Client: The target is the FaeA/PapI family transcriptional regulator from Escherichia, and the binder is a nanobody; residues are numbered sequentially along each chain.
Target sequence: MKKNHSLIVRFLIAKKNIGVDNVSTREIADSIELTIYQARQQLEYLCQYGVVERISTERGRPTMWRIPC
Starting nanobody, the first parent: QVQLVESGGGSVQAGGSLRLSCAASGYIYSVRVLGWFRQAPGKEREGVAALRISDGRTYYADSVKGRFTVSLDNAKNTVYLQMNSLKPEDTALYYCAAAILVEGGRIDEDLVLYWGQGTQVTVSA

Structure prediction before any mutation:
Amino acid sequence: MKKNHSLIVRFLIAKKNIGVDNVSTREIADSIELTIYQARQQLEYLCQYGVVERISTERGRPTMWRIPC
Amino acid sequence: QVQLVESGGGSVQAGGSLRLSCAASGYIYSVRVLGWFRQAPGKEREGVAALRISDGRTYYADSVKGRFTVSLDNAKNTVYLQMNSLKPEDTALYYCAAAILVEGGRIDEDLVLYWGQGTQVTVSA
């Protein structure tokens, strides 16, 4: 479970390094072989502690996540 | 990339003191905690001390409380481990670690993003 936290963070750092700041829950889930539900639980936990930020999107758009600056 | 470089290891008699240093360089995205782990020959690596960067709160393994102190010099991006009253059982390879969280009063190895190469501490009886 905690290994998934570090994998998510490493994935987001890698995306930020190539200029992609905002990443969907779906893409994160796919990258570390989790269900969308599992990935969301991990991301909500990380967000609660300020490790990642949830990006509010317009109605009908998927939730995005990023590493805070 | 983040690099962690430890120094200050060496040999000392029981009852002696050593100060380990860990200089951090590069980007430290999502690092919230700096700390120290150690691994004695034939044993699993264990957390020794941790410092939460946001408020400076410190956490210690029971085996080192009162003897070891972790501290951070923000100006130098360097975390220290002051080790006093050293015992032969403190002999180990000491690793600096940069992690995303402290949970349950300790760093889980699975939450470590970056490791140093390790510095040897040997304590003679």
All structures and outcomes here are computed from models and interface scores; none has been measured.

Client: Take L111H first. In the parent, the binder's Leu111, in CDR3, packs against Lys2 and His5 of the target. Does the substitution weaken or strengthen the binder's grip?

Consultant: It strengthens it, by prediction, and the mutant becomes the parent. His111 still packs on target His5 and now hydrogen-bonds to it. Binder Asp110 also gains hydrogen bonds to the backbone of His5 and Ser6, while a few contacts elsewhere are lost. A polar ring probably suits this polar, charged spot better than a greasy chain.

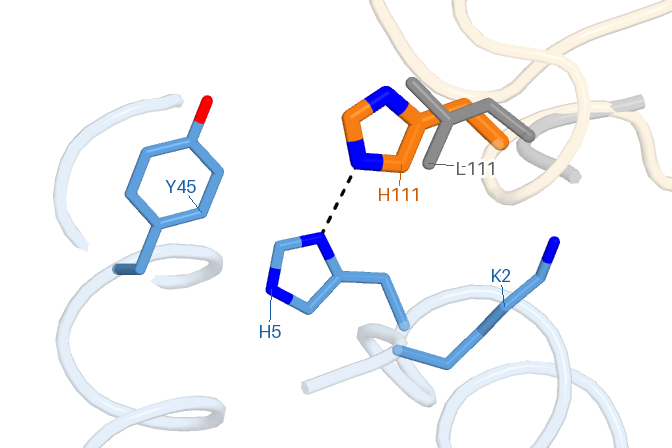
Close-up of L111H, with the old side chain gray, the new one orange, and target residues Lys2, His5 and Tyr45 blue. In every panel, a dashed line is a polar contact in that particular model; the discussion ignores those that don't recur across predictions.

Client: Next is Y29I, in CDR1. The binder's Tyr29 packs on Ile13 and Lys16 of the target. Is the interaction likely to be reinforced?

Consultant: No, it is predicted to stay as it is, so the parent is kept. Ile29 packs on target Ile67 instead. Both side chains offer hydrophobic surface, which may be why one can stand in for the other.

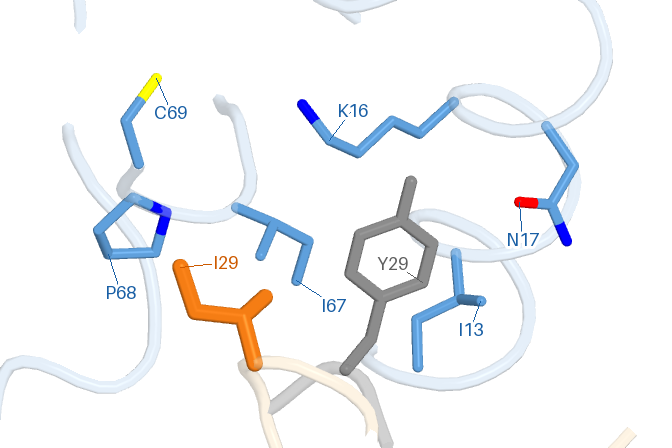
Close-up of Y29I beside target residues Ile13, Lys16, Asn17 and Ile67.

Client: Now L101K, in CDR3. Leu101 of the binder sits against Tyr49 and Val51 of the target. Does the mutant retain, exceed or fall short of the parent's binding?

Consultant: It falls far short in the predictions, and the parent stands. The model finds no reliable placement for this mutant, so there are no new contacts to compare. The likely problem is a charged lysine where the target offers mostly hydrophobic surface.

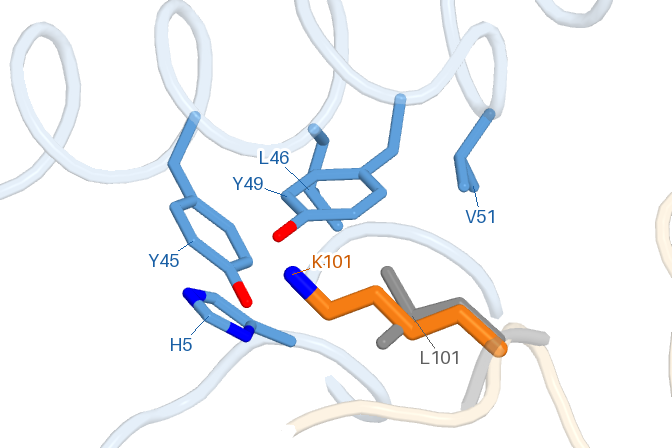
Close-up of L101K, the variant laid onto the parent's pose, near target residues Tyr45, Tyr49 and Val51.

Client: Consider L113V, also in CDR3. Leu113 packs on Ser6, Val9 and Arg10 of the target, and its backbone hydrogen-bonds to Arg10. Is the substitution an upgrade?

Consultant: No, it is a predicted downgrade, and the parent is unchanged. Val113 touches the same three target residues but loses the backbone hydrogen bond. Elsewhere, binder Tyr29 gains packing on Ile67 and Ile100 loses its packing on His5. Valine is smaller and differently shaped, so a poorer fit is a plausible cause.

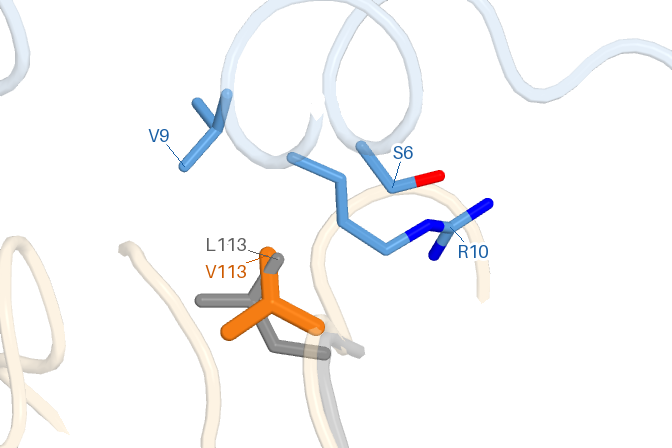
Close-up of L113V with target residues Ser6, Val9 and Arg10.

Client: What about I100E? The binder's Ile100, in CDR3, packs on His5, Val9 and Val51 of the target. Does the change weaken or strengthen the grip?

Consultant: It weakens it greatly, according to the model, and the parent remains. Again no trustworthy pose emerges, so the new contacts are unknown. Glutamate probably pays a high price for placing a negative charge beside the two valines.

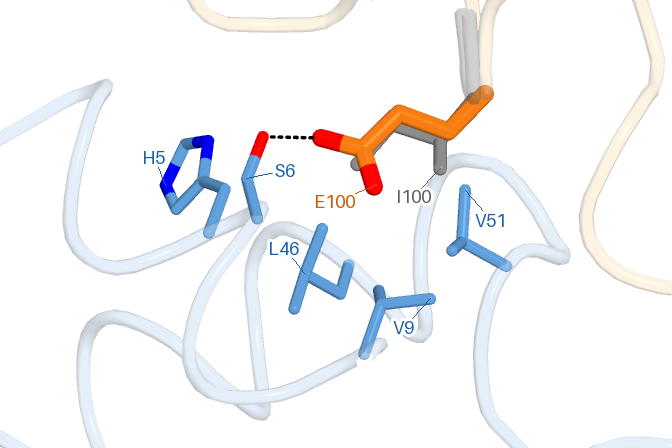
Close-up of I100E around target residues His5, Val9 and Val51.

Client: Y114L lies at the end of CDR3, where the binder's Tyr114 makes only slight contact with Arg10 and Ile13 of the target. Is binding likely to be reinforced?

Consultant: No, the predicted binding is left about as it was, and the parent stays. Leu114 grazes Arg10 alone, and binder Asp110 loses its side-chain hydrogen bond to the backbone of His5. With so little contact at position 114 to begin with, a small effect is unsurprising.

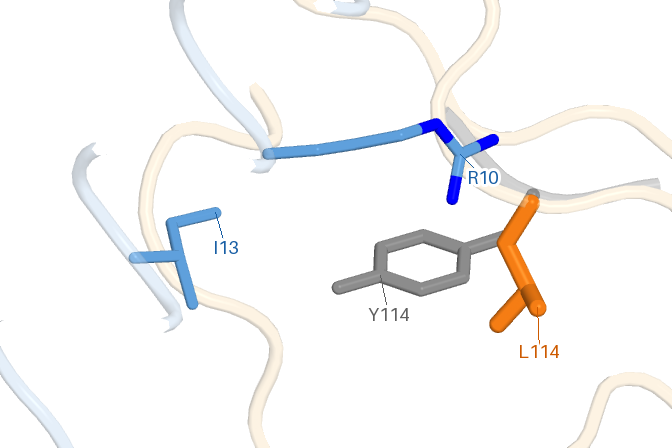
Close-up of Y114L near target residues Arg10 and Ile13.

Client: R32N is in CDR1. The side chain of the binder's Arg32 hydrogen-bonds to the backbone of Gly50 in the target. Does the mutant retain, exceed or fall short of the parent's binding?

Consultant: It is predicted to exceed it, and becomes the parent, now carrying His111 and Asn32. The contacts do not explain the gain: Asn32 has no steady contact with the target, and Asp110 loses its hydrogen bonds to the backbone of His5 and Ser6. One possibility is that removing a positive charge helps against a target rich in lysine and arginine.

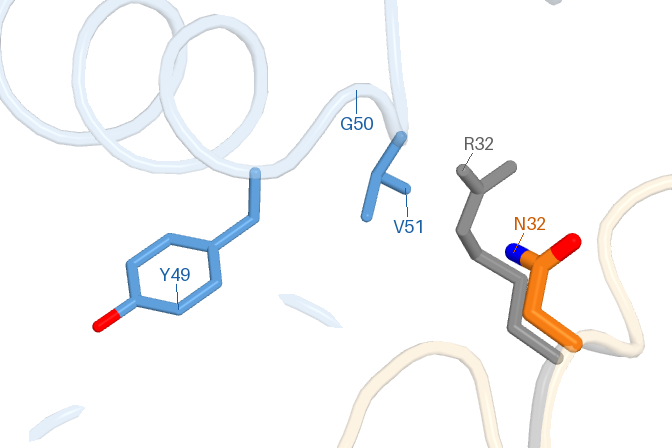
Close-up of R32N by target residues Tyr49, Gly50 and Val51.

Client: Back to position 101 with L101V. Leu101 still packs on Tyr49 and Val51 of the target. Is valine an upgrade?

Consultant: No, it is a large predicted downgrade, and the parent is retained. Val101 keeps Tyr49 but no longer packs on Val51. The shorter side chain probably leaves part of the hydrophobic patch uncovered.

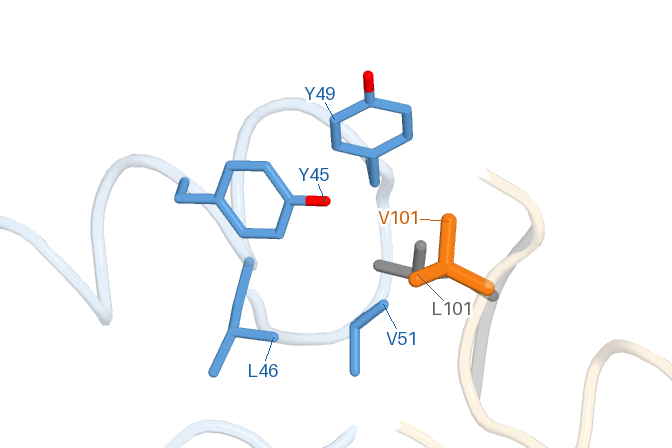
Close-up of L101V with target residues Tyr45, Leu46, Tyr49 and Val51.

Client: Then E103P, in CDR3. The binder's Glu103 hydrogen-bonds to Tyr45 and packs on Tyr49 of the target. Does proline weaken or strengthen the grip?

Consultant: It weakens it severely in the predictions, so the parent holds. Pro103 makes only faint contact with Tyr45. Proline's side chain has neither charge nor hydrogen-bonding ability, which likely accounts for much of the loss.

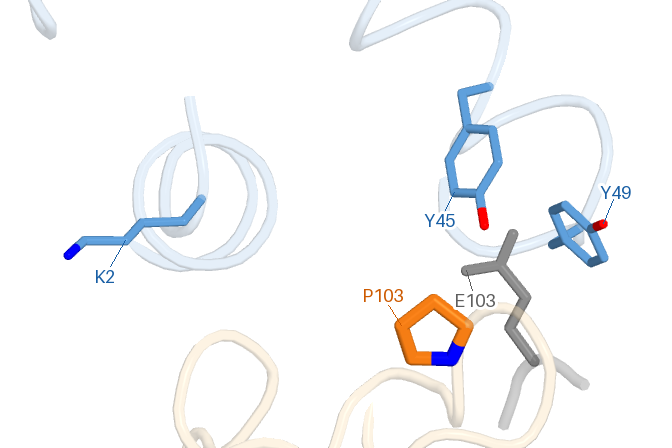
Close-up of E103P near target residues Lys2, Tyr45 and Tyr49.

Client: S30G is in CDR1, where the binder's Ser30 lightly touches Val9, Ile13 and Ile67 of the target. Is the interaction likely to be reinforced?

Consultant: Yes, the model expects it to be reinforced, and Gly30 joins the parent. Gly30 keeps the same light contacts. The gains are in CDR3: Asp108 forms a salt bridge with target Lys2, and His111 packs on Lys2 too. Against that, Tyr29 loses Ile13 and Ile100 loses Val51. The new pairing of opposite charges may explain the gain, though how position 30 brings it about is unclear.

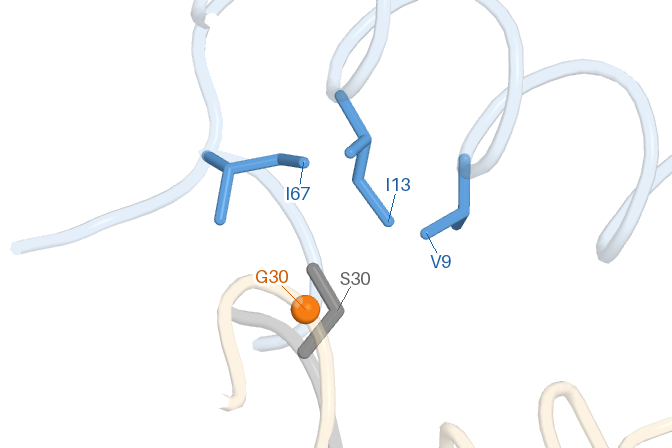
Close-up of S30G beside target residues Val9, Ile13 and Ile67.

Client: Now a triple mutant, Y29L/I100F/E103Y. In the parent, Tyr29 hydrogen-bonds to Lys16 and packs on Lys16 and Ile67; Ile100 packs on His5 and Val9; Glu103 has a salt bridge with Lys2 and a hydrogen bond to Tyr45. Does it retain, exceed or fall short of the parent's binding?

Consultant: It falls far short, by prediction, and none of the three is carried forward. Leu29 packs on Ile13, Lys16 and Ile67, and Phe100 on His5, Ser6, Val9 and Val51, so both touch more residues than before. Tyr103, however, only packs on Tyr49, and packing on Lys2 by Asp110 and His111 disappears. Losing the negative charge opposite Lys2 is a reasonable suspect, but the three substitutions cannot be separated here.

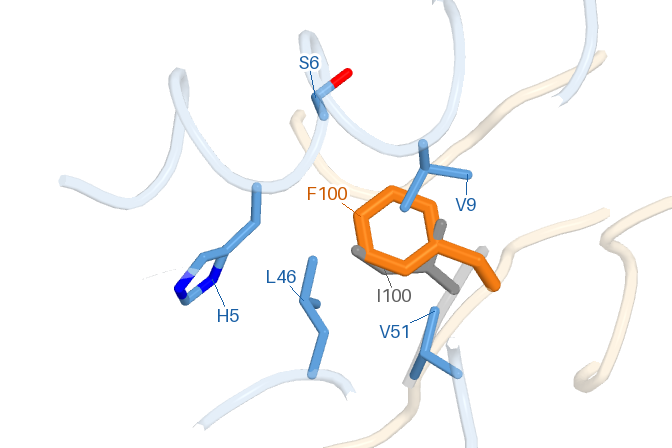
Close-up of I100F from the triple mutant, with target residues His5, Ser6, Val9 and Val51.

Client: Y29I again, this time on the parent with His111, Asn32 and Gly30. Tyr29 has the Lys16 hydrogen bond and packs on Lys16 and Ile67 of the target. Is isoleucine an upgrade now?

Consultant: No, it is a sideways move in the predictions, and the parent keeps Tyr29. Ile29 packs on Ile13, Lys16 and Ile67. The added hydrophobic contact may offset the lost hydrogen bond.

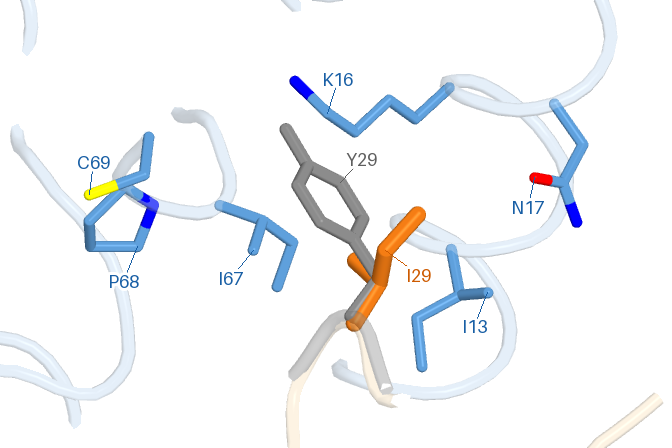
Close-up of Y29I on the newer parent, with target residues Ile13, Lys16 and Ile67.

Client: S54R is in CDR2, and the binder's Ser54 has no steady contact with the target. Does arginine weaken or strengthen the grip?

Consultant: Neither; the predicted grip is essentially unchanged, and so is the parent. Arg54 finds no steady contact either, which fits the lack of effect.

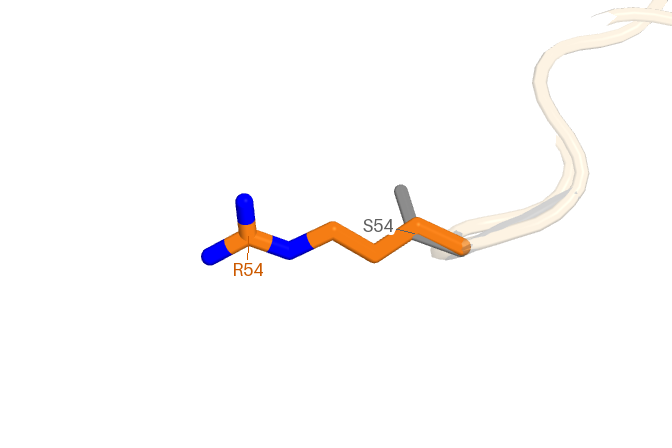
Close-up of S54R, where no target residue is near enough to be drawn.

Client: D110E is in CDR3. Asp110 packs on Lys2 and Lys3 of the target, and its backbone hydrogen-bonds to Ser6. Is the interaction likely to be reinforced?

Consultant: No, it is likely left as is, on the model's estimate, and Asp110 stays in the parent. Glu110 packs on Lys2, hydrogen-bonds through its side chain to the backbone of Lys3, and keeps the backbone bond to Ser6. The negative charge is preserved, which probably matters more than the extra length.

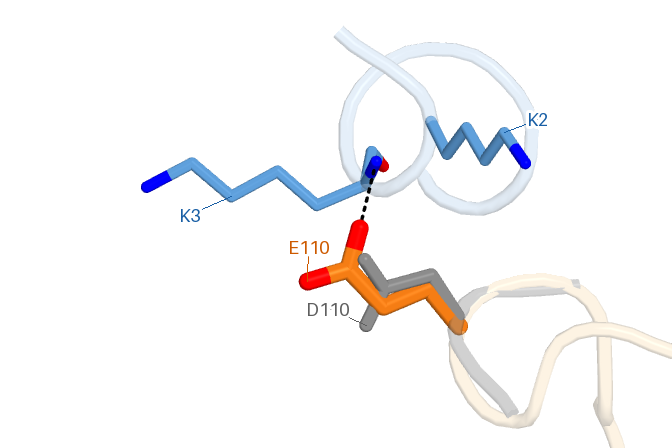
Close-up of D110E with target residues Lys2 and Lys3.

Client: I100V trims the binder's Ile100, which packs on His5 and Val9 of the target. Does the mutant retain, exceed or fall short of the parent's binding?

Consultant: It is predicted to fall far short, and the parent is kept. Val100 holds on to Val9 but loses His5. Asp108 also loses its salt bridge with Lys2, and Asp110 its packing there. The smaller side chain probably fills the site less well.

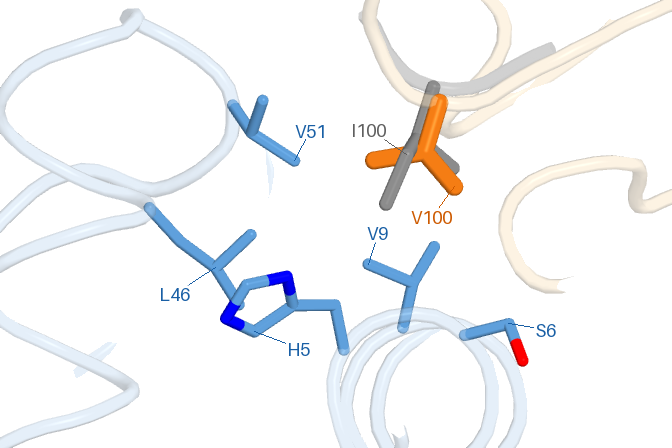
Close-up of I100V around target residues His5, Ser6, Val9 and Val51.

Client: Another triple mutant: Y29I/S54R/V102W. Tyr29 hydrogen-bonds to Lys16 and packs on Lys16 and Ile67, Ser54 touches nothing steadily, and Val102, in CDR3, only brushes Tyr49 of the target. Is it an upgrade?

Consultant: Yes, it is a predicted upgrade, and all three substitutions enter the parent. Ile29 packs on Ile13 and Lys16, Arg54 still lacks steady contact, and Trp102 still only brushes Tyr49. Glu103 gains packing on Tyr49, while Leu113 loses Val9. Y29I and S54R each made little difference alone on this same parent, so the large aromatic Trp102 is a candidate for the gain, but it was never tested by itself.

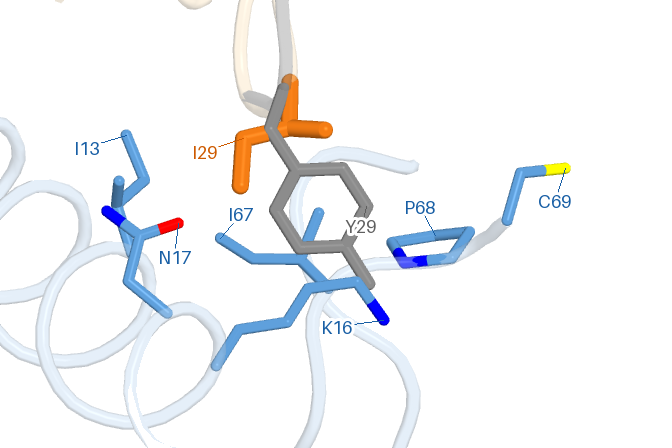
Close-up of Y29I from the triple mutant, with target residues Ile13, Lys16 and Ile67.

Client: Last, L113I. Leu113 packs on Ser6 and Arg10 of the target, with a backbone hydrogen bond to Arg10. Does isoleucine weaken or strengthen the grip?

Consultant: It weakens it, by prediction, and the parent stands. Ile113 keeps every one of those contacts, so they do not explain the loss. Isoleucine matches leucine in size but, like valine, branches next to the backbone; that shape may suit the site less well.

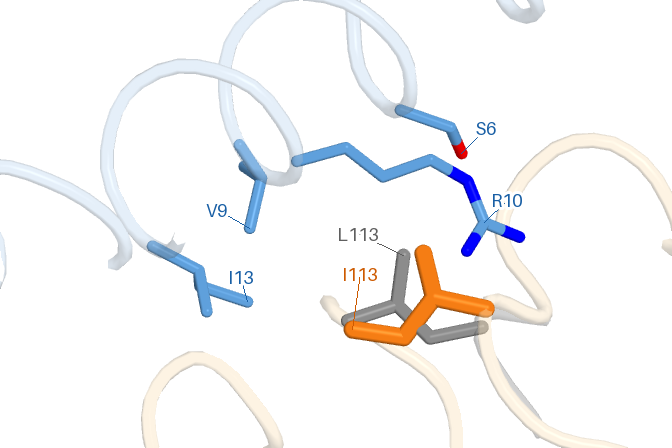
Close-up of L113I near target residues Ser6, Val9 and Arg10.

Client: Which design is best overall, and how does it compare with the starting one?

Consultant: The best is the parent carrying Y29I/S30G/R32N/S54R/V102W/L111H, predicted to bind far better than the starting nanobody.
Final sequence: QVQLVESGGGSVQAGGSLRLSCAASGYIIGVNVLGWFRQAPGKEREGVAALRIRDGRTYYADSVKGRFTVSLDNAKNTVYLQMNSLKPEDTALYYCAAAILWEGGRIDEDHVLYWGQGTQVTVSA

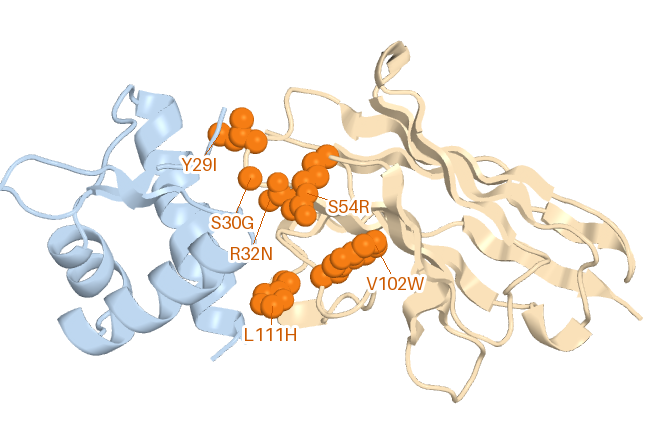
The whole final complex, target pale blue and binder pale orange, with the side chains that differ from the start as orange spheres.

Client: What does this target want from a binder?

Consultant: The predictions favor a hydrophobic core flanked by negative charge, mostly supplied by CDR3. Position 100 needs isoleucine, against His5 and Val9 of the target: valine and glutamate both cost a great deal, and phenylalanine appeared only in a failing triple mutant. Position 101 needs leucine, against Tyr49 and Val51, since lysine and the shorter valine are both heavily penalized. Position 113 favors leucine over valine or isoleucine, even where the contacts look the same.

Around the target's Lys2, acidic side chains fit. Glu103 pairs with Lys2 and also reaches Tyr45; proline there is very costly, and tyrosine is doubtful, having been tried only in that same triple mutant. Position 110 accepts aspartate or glutamate. Asp108 also sits on Lys2, though it was never varied. Histidine at 111 is preferred to leucine, beside Lys2 and His5.

In CDR1, glycine at 30 and asparagine at 32 are favored, for reasons the contacts leave partly open. Position 29 takes tyrosine or isoleucine equally well, and positions 54 and 114 tolerated the single changes tried. Tryptophan at 102 is promising but unproven alone. Above all, avoid placing charge in the hydrophobic core, shortening its side chains, or giving up the acid at 103.